Designing a minibinder against a glutathione S-transferase N-terminal domain

The target, a glutathione S-transferase N-terminal domain-containing protein from Motiliproteus: MKSVRRALGLGVSVLETLVPRNRKRTLKGLSLYHYPACPYCLRVRFAMHRLGVAVECRDIDRRRRWREQLEGEGGKVQVPCLRIAGGDGDVWLYESAAIVDYLQARAREEGR

The starting binder, 64 residues with three helices: QSAYEDALSNPYSPEFRAMFREIFREYWISERGPIESEEDEREFEREMEESYQDYVEHMEESRQ

Backbone model:
Amino acid sequence: MKSVRRALGLGVSVLETLVPRNRKRTLKGLSLYHYPACPYCLRVRFAMHRLGVAVECRDIDRRRRWREQLEGEGGKVQVPCLRIAGGDGDVWLYESAAIVDYLQARAREEGR
Amino acid sequence: QSAYEDALSNPYSPEFRAMFREIFREYWISERGPIESEEDEREFEREMEESYQDYVEHMEESRQ
């Protein structure tokens, strides 16, 4: 039974083996509001792959509560948006380029 | 700039498609749980392909 999955998946494609899967480090205190097909959201997620980091992702089209949080606490229903938890309150960062820059800096500080 | 990063700027490249697929897999698993059955694989493949086509359409529209 287990081998049927491998056969139907045609094994792992050579291209899939070039993309890291299981070596991401989760960055705590961060949440990314997005939906999967959003072009600017994907630029952020591609950057996360390059950096080897993971962030909790919140799909605003699948969960009404994420859309409501983004509007009510973030201030507008616009994605991508990175929520950065802080002791003095959360920061809601809306620009995809700024989000990528933040994640790059955060990945360097976390060290590896 | 690596050749790999250049390929990722082209949504039709094999490298972009492979990266999109892996990112969508992570998303799918986070929402639905592990992919463990042949039915899961088929649902994943269908939804991934639909999402990829939506992405490409949005990118083409935004370049207009």

The site on the target combines hydrophobic side chains, including P36, A37, P39, L42 and F46, with basic ones, including R21, K24, R43, R45, R50 and R62. All structures and effects on binding here are computational predictions, not measurements. Each step alters the working design, meaning the best binder so far, and is compared with it. Substitution positions always refer to the binder.

What happens with A to L at position 18, E to M at 22, E to Y at 31 and E to Y at 36? Result: predicted affinity decreases, and the set is discarded. In the binder's second helix, A18 grazes target L15 and V19, E22 forms a salt bridge with target R21, and E31 rests against target R62, while E36, in a loop, has no lasting contact. Removing acids near arginines may hurt, but the variant cannot be placed reliably and no single substitution can be blamed.

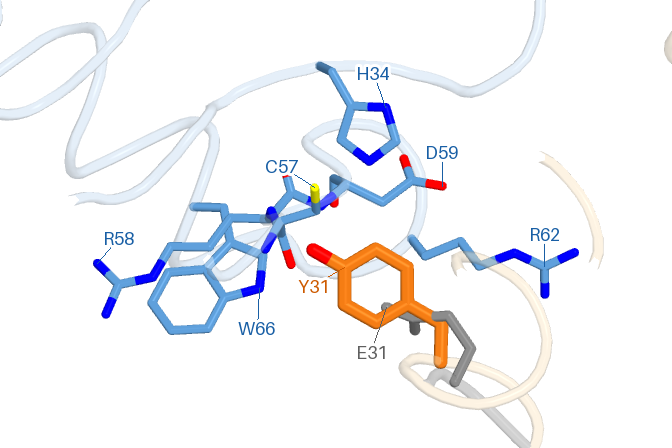
E to Y at position 31 near target H34, D59 and R62, with the old side chain gray, the new one orange and target residues blue. The close-ups each come from a single predicted structure, whose polar contacts are dashed; the text follows the consensus of the predictions, so the two can differ.

How does Y to Q at position 27, in the second helix, fare? Result: it is predicted to be damaging, so tyrosine stays. The ring lies against target H34, P36 and D59, and the residue hydrogen-bonds to D59. Glutamine can also form hydrogen bonds, yet its binding mode is uncertain, which suggests that polarity cannot replace the broad ring.

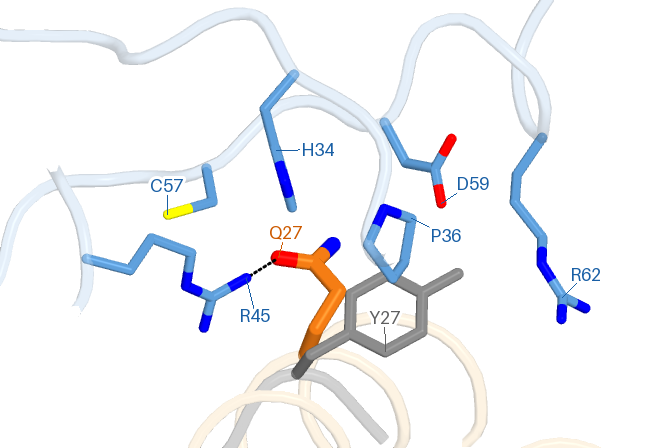
Y to Q at position 27, beside target H34, P36 and D59.

What about E to F at position 22 alone? Result: the modelled interaction gets weaker, and glutamate remains. Binder E22 sits near the like charge of target E16 but pairs with target R21. Phenylalanine removes both repulsion and attraction and gives no dependable complex, so the salt bridge may matter more.

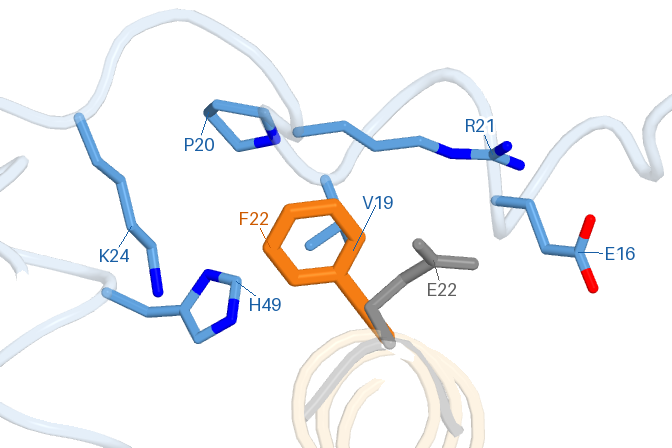
E to F at position 22, near target E16, R21 and K24.

What follows from A to F at position 18, R to M at 32, I to K at 35 and E to L at 47? Result: this is expected to be a weaker binder and is set aside. Binder R32 lies close to target R62, so methionine should relieve a repulsion, and binder I35 and E47 make no regular contact. A large ring might crowd target L15 and V19, but without a trustworthy structure the cause stays open.

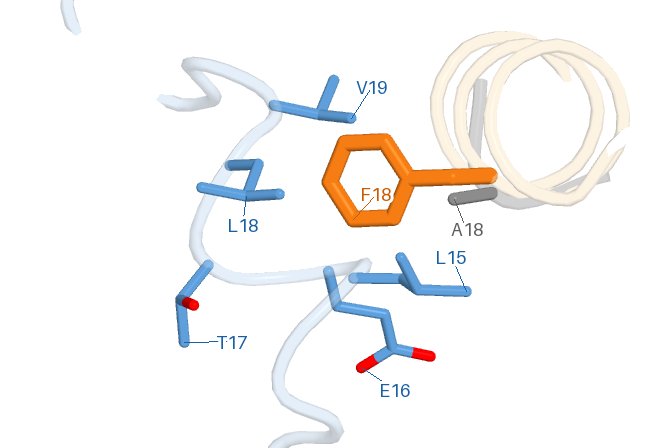
A to F at position 18, near target L15 and V19.

Does F to L at position 20, in the second helix, make a difference? Result: predicted affinity falls, and phenylalanine is retained. Binder F20 presses against target L42, and the leucine variant finds no clear placement. Both side chains are hydrophobic, so the ring's size or shape probably counts.

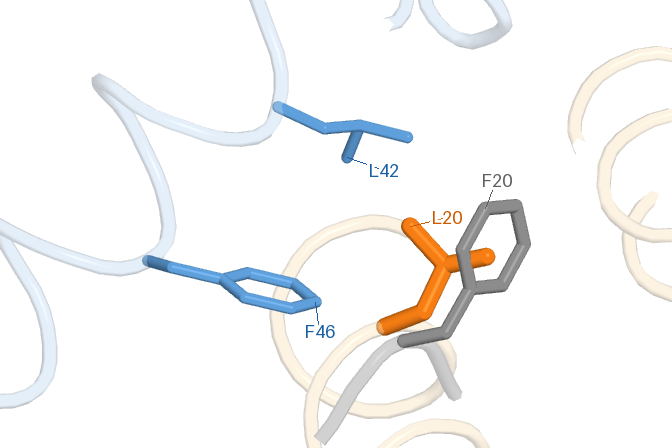
F to L at position 20, with target L42 and F46.

And E to Y at position 22? Result: the substitution is predicted to be damaging and is dropped. Tyrosine offers a hydroxyl but no negative charge for target R21, and the complex is again uncertain. Every replacement tried here is neutral, consistent with a need for the acid in this design.

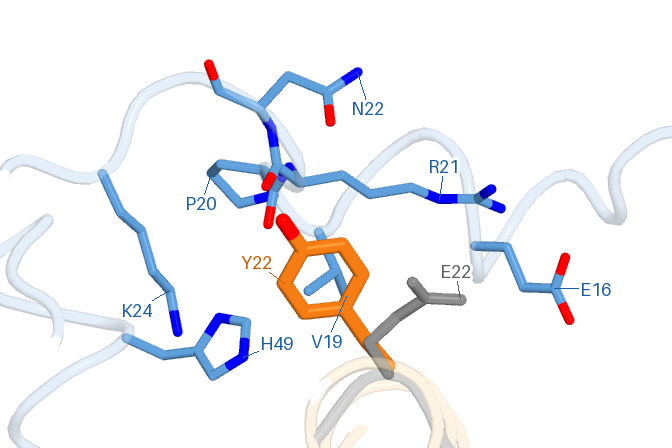
Y in place of E at position 22, near target E16, R21 and K24.

What does Y to M at position 27 do? Result: the modelled interaction weakens, leaving the working design unchanged. Methionine is flexible and hydrophobic, but lacks the flat face that covers target H34 and P36 and the hydroxyl suited to target D59. Either loss might explain its poorly defined binding mode.

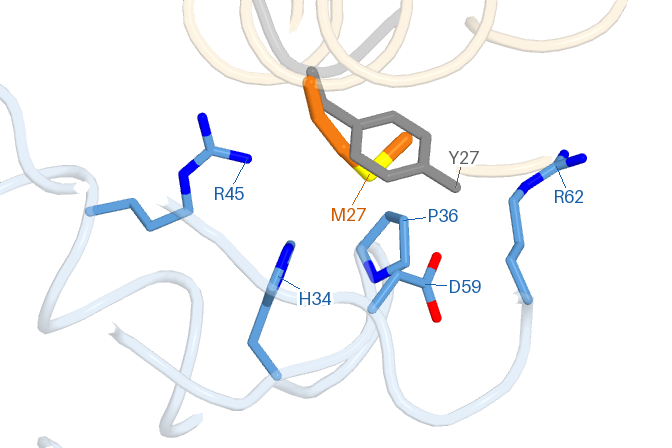
Y to M at position 27, beside target H34, P36 and D59.

How about F to V at position 16, I to T at 23, Y to W at 55 and H to F at 58? Result: predicted affinity decreases, and none is kept. In the second helix, F16 touches target F46, and I23 meets target R45, F46 and H49. In the third, Y55 and H58 lie on target P39, with Y55 also reaching target L42. Shrinking the first pair and enlarging the second may spoil the fit, though no reliable structure shows how.

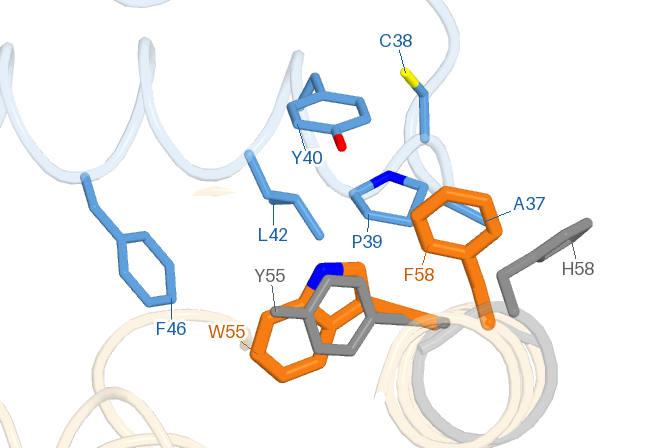
Y to W at position 55 and H to F at 58, near target A37, P39 and L42.

Where does Y to L at position 27 lead? Result: a weaker binder is expected, so tyrosine holds its place. Leucine is shorter and its side chain cannot hydrogen-bond to target D59. The variant has no convincing placement, suggesting that hydrophobicity alone is not enough beside target H34 and P36.

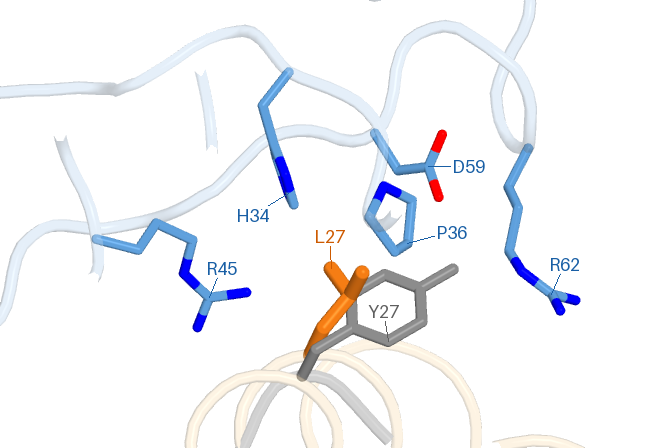
Y to L at position 27, beside target H34, P36 and D59.

What comes of E to Q at position 5, S to W at 51, D to I at 54 and Y to V at 55? Result: the set is predicted to be damaging and is rejected. Binder E5, in the first helix, leans on target R50, while S51 and D54, in the third, skim target A37. Valine may be too small to replace Y55 on target P39 and L42, or tryptophan too bulky. The uncertain complex cannot separate these possibilities.

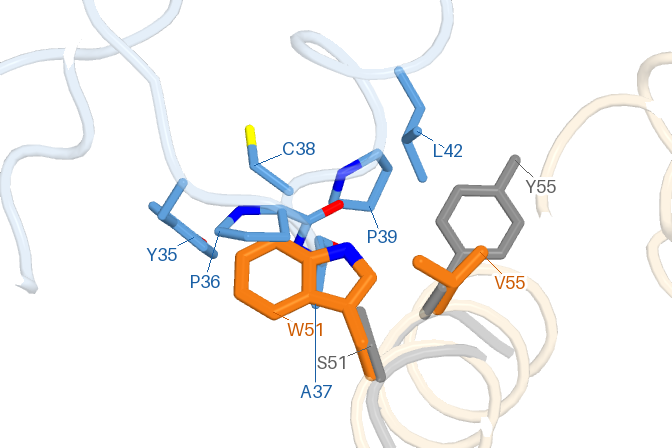
Y to V at position 55 and S to W at 51, near target P36, A37, P39 and L42.

What if L to Y at position 8 is paired with Y to W at 27? Result: the modelled interaction gets weaker, and both are discarded. Binder L8, in the first helix, only brushes target F46. Tryptophan keeps a ring at 27 but changes its shape and its hydrogen-bond donor, which may not suit target D59. No dependable structure emerges, and either substitution could be responsible.

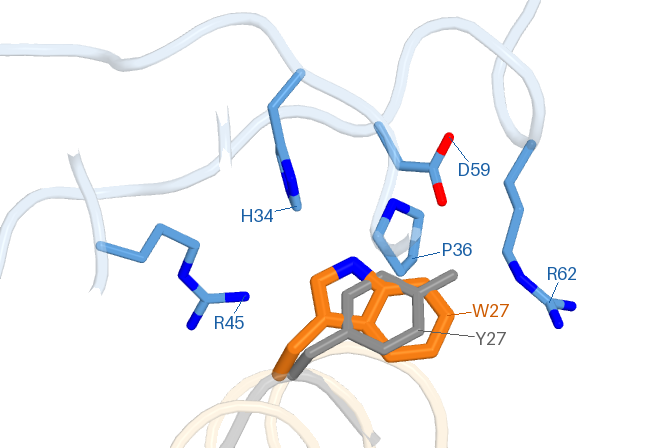
Y to W at position 27, beside target H34, P36 and D59.

How does D to E at position 54 fare? Result: predicted affinity increases, and this becomes the working design. Aspartate hardly reaches target A37, whereas glutamate settles against it, and binder H58 gains contact with A37 too. The charge is unchanged, so the extra methylene probably supplies useful reach.

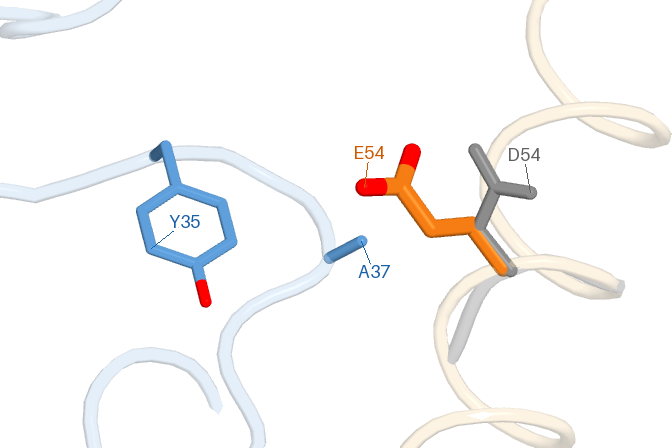
D to E at position 54, beside target Y35 and A37.

What happens with A to L at position 7 and H to I at 58? Result: the pair is predicted to be advantageous and is carried forward. Alanine makes no lasting contact, but leucine reaches target F46. Isoleucine keeps histidine's contact with target P39 and loses that with A37. Binder Y4 gains target A47 and R50, and binder E5 forms a salt bridge with target R43, while binder F16 and M19 leave target L42 and V19, respectively. Better anchoring of the first helix is a plausible reason, though this step cannot divide the credit.

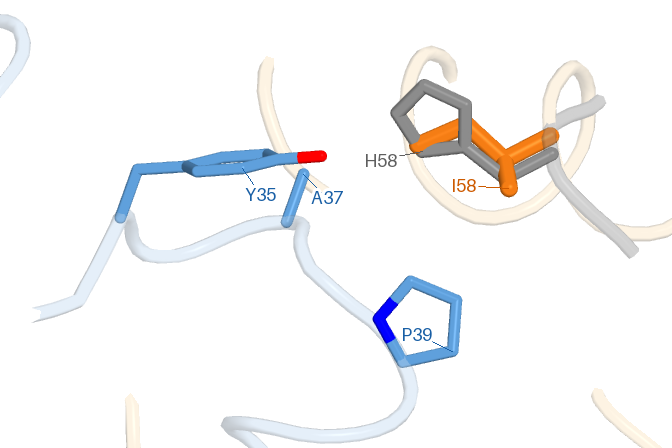
H to I at position 58, beside target Y35, A37 and P39.

Does I to L at position 23 matter? Result: the modelled interaction gets stronger, and leucine is adopted. Isoleucine touches target R45, F46 and H49. Leucine keeps the last two, adds target L42, and makes a backbone hydrogen bond with R45. The binder shifts, moving its F16 from target F46 to L42 and giving up a few other contacts. Branching one carbon farther from the backbone seems to fit this spot better.

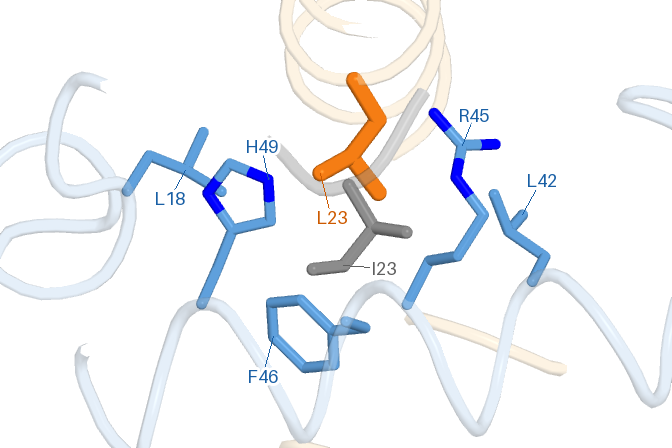
I to L at position 23, among target L42, R45, F46 and H49.

What about P to Q at position 14 with M to W at 19? Result: predicted affinity drops sharply, and both are rejected. In the second helix, P14 makes no regular contact, while M19 lies against target F46. The variant cannot be placed reliably. Rigid tryptophan may not fit where methionine bends, or losing proline may alter the helix.

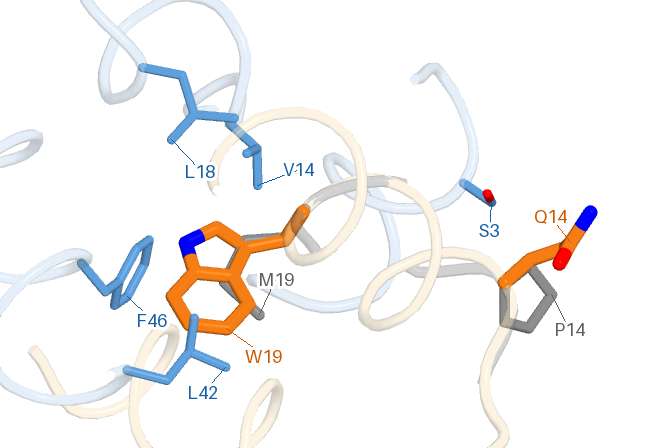
M to W at position 19 and P to Q at 14, with target V14, L18 and F46.

What follows from Y to E at position 4, L to F at 8, E to A at 15 and S to M at 62? Result: this is expected to be a stronger binder, and all four are kept. Tyrosine at 4 rests on target F46 and R50, whereas glutamate retains F46 and forms salt bridges with target R43 and R50. Phenylalanine at 8 adds target L42 to leucine's contacts with R43 and F46. Methionine at 62, unlike serine, reaches target P39 and Y40, and binder I58 picks up target A37. Position 15 stays out of contact. Charge pairing and wider hydrophobic coverage may both help, but neither is isolated.

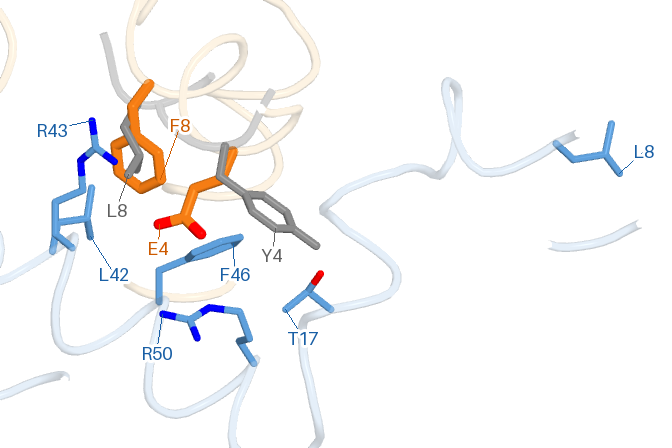
Y to E at position 4 and L to F at 8, near target L42, R43, F46 and R50.

And L to A at position 7? Result: the modelled interaction gets much weaker, so leucine stays. Alanine loses contact with target F46, the binder shifts, and its E4 and E5 both lose their salt bridges with target R43. Leucine appears to hold the first helix where those acids can pair, supporting a role in the earlier gain.

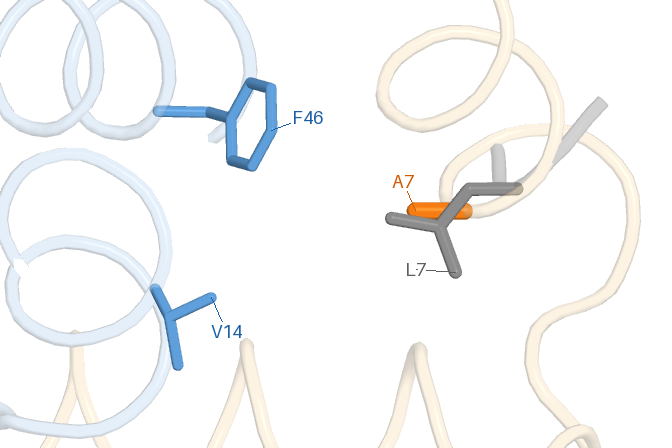
L to A at position 7, near target V14 and F46.

The best design, predicted to bind far more strongly than the start and with a confidently modelled interface, is: QSAEEDLFSNPYSPAFRAMFRELFREYWISERGPIESEEDEREFEREMEESYQEYVEIMEEMRQ

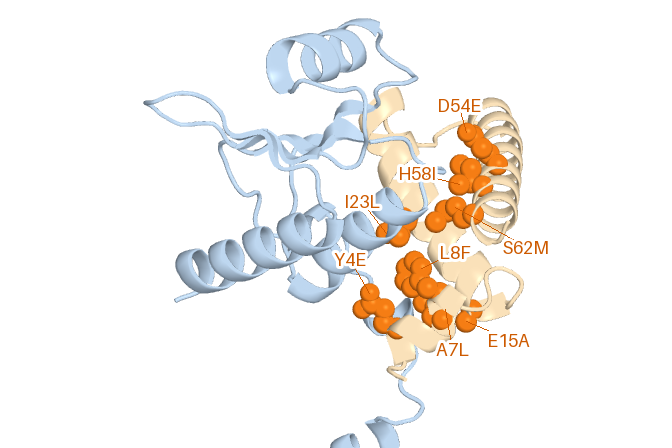
The final complex, with the target pale blue, the binder pale orange and side chains that differ from the start as orange spheres.

What does this target want? The predictions favor hydrophobic cover for target L42 and F46, supplied by binder L7, F8, F16, M19, F20 and L23, with the clearest evidence for leucine at 7 and 23 and a ring at 20. They favor tyrosine at 27, against target H34, P36 and D59. In the third helix, glutamate at 54 reaches target A37, while binder Y55, I58, M59 and M62 surround target P39, though these four are not tested singly. Acids meet the target's basic residues: binder E4 and E5 pair with R43, E4 also with R50, E26 with K24 and E31 with R62.

The predictions argue against shrinking position 7, giving up the ring at 20 or the tyrosine at 27, and, at least in the starting design, replacing the acid at 22 with an aromatic residue. Tryptophan appears only in combinations predicted to bind more weakly, so it calls for caution, although its own effect is never isolated.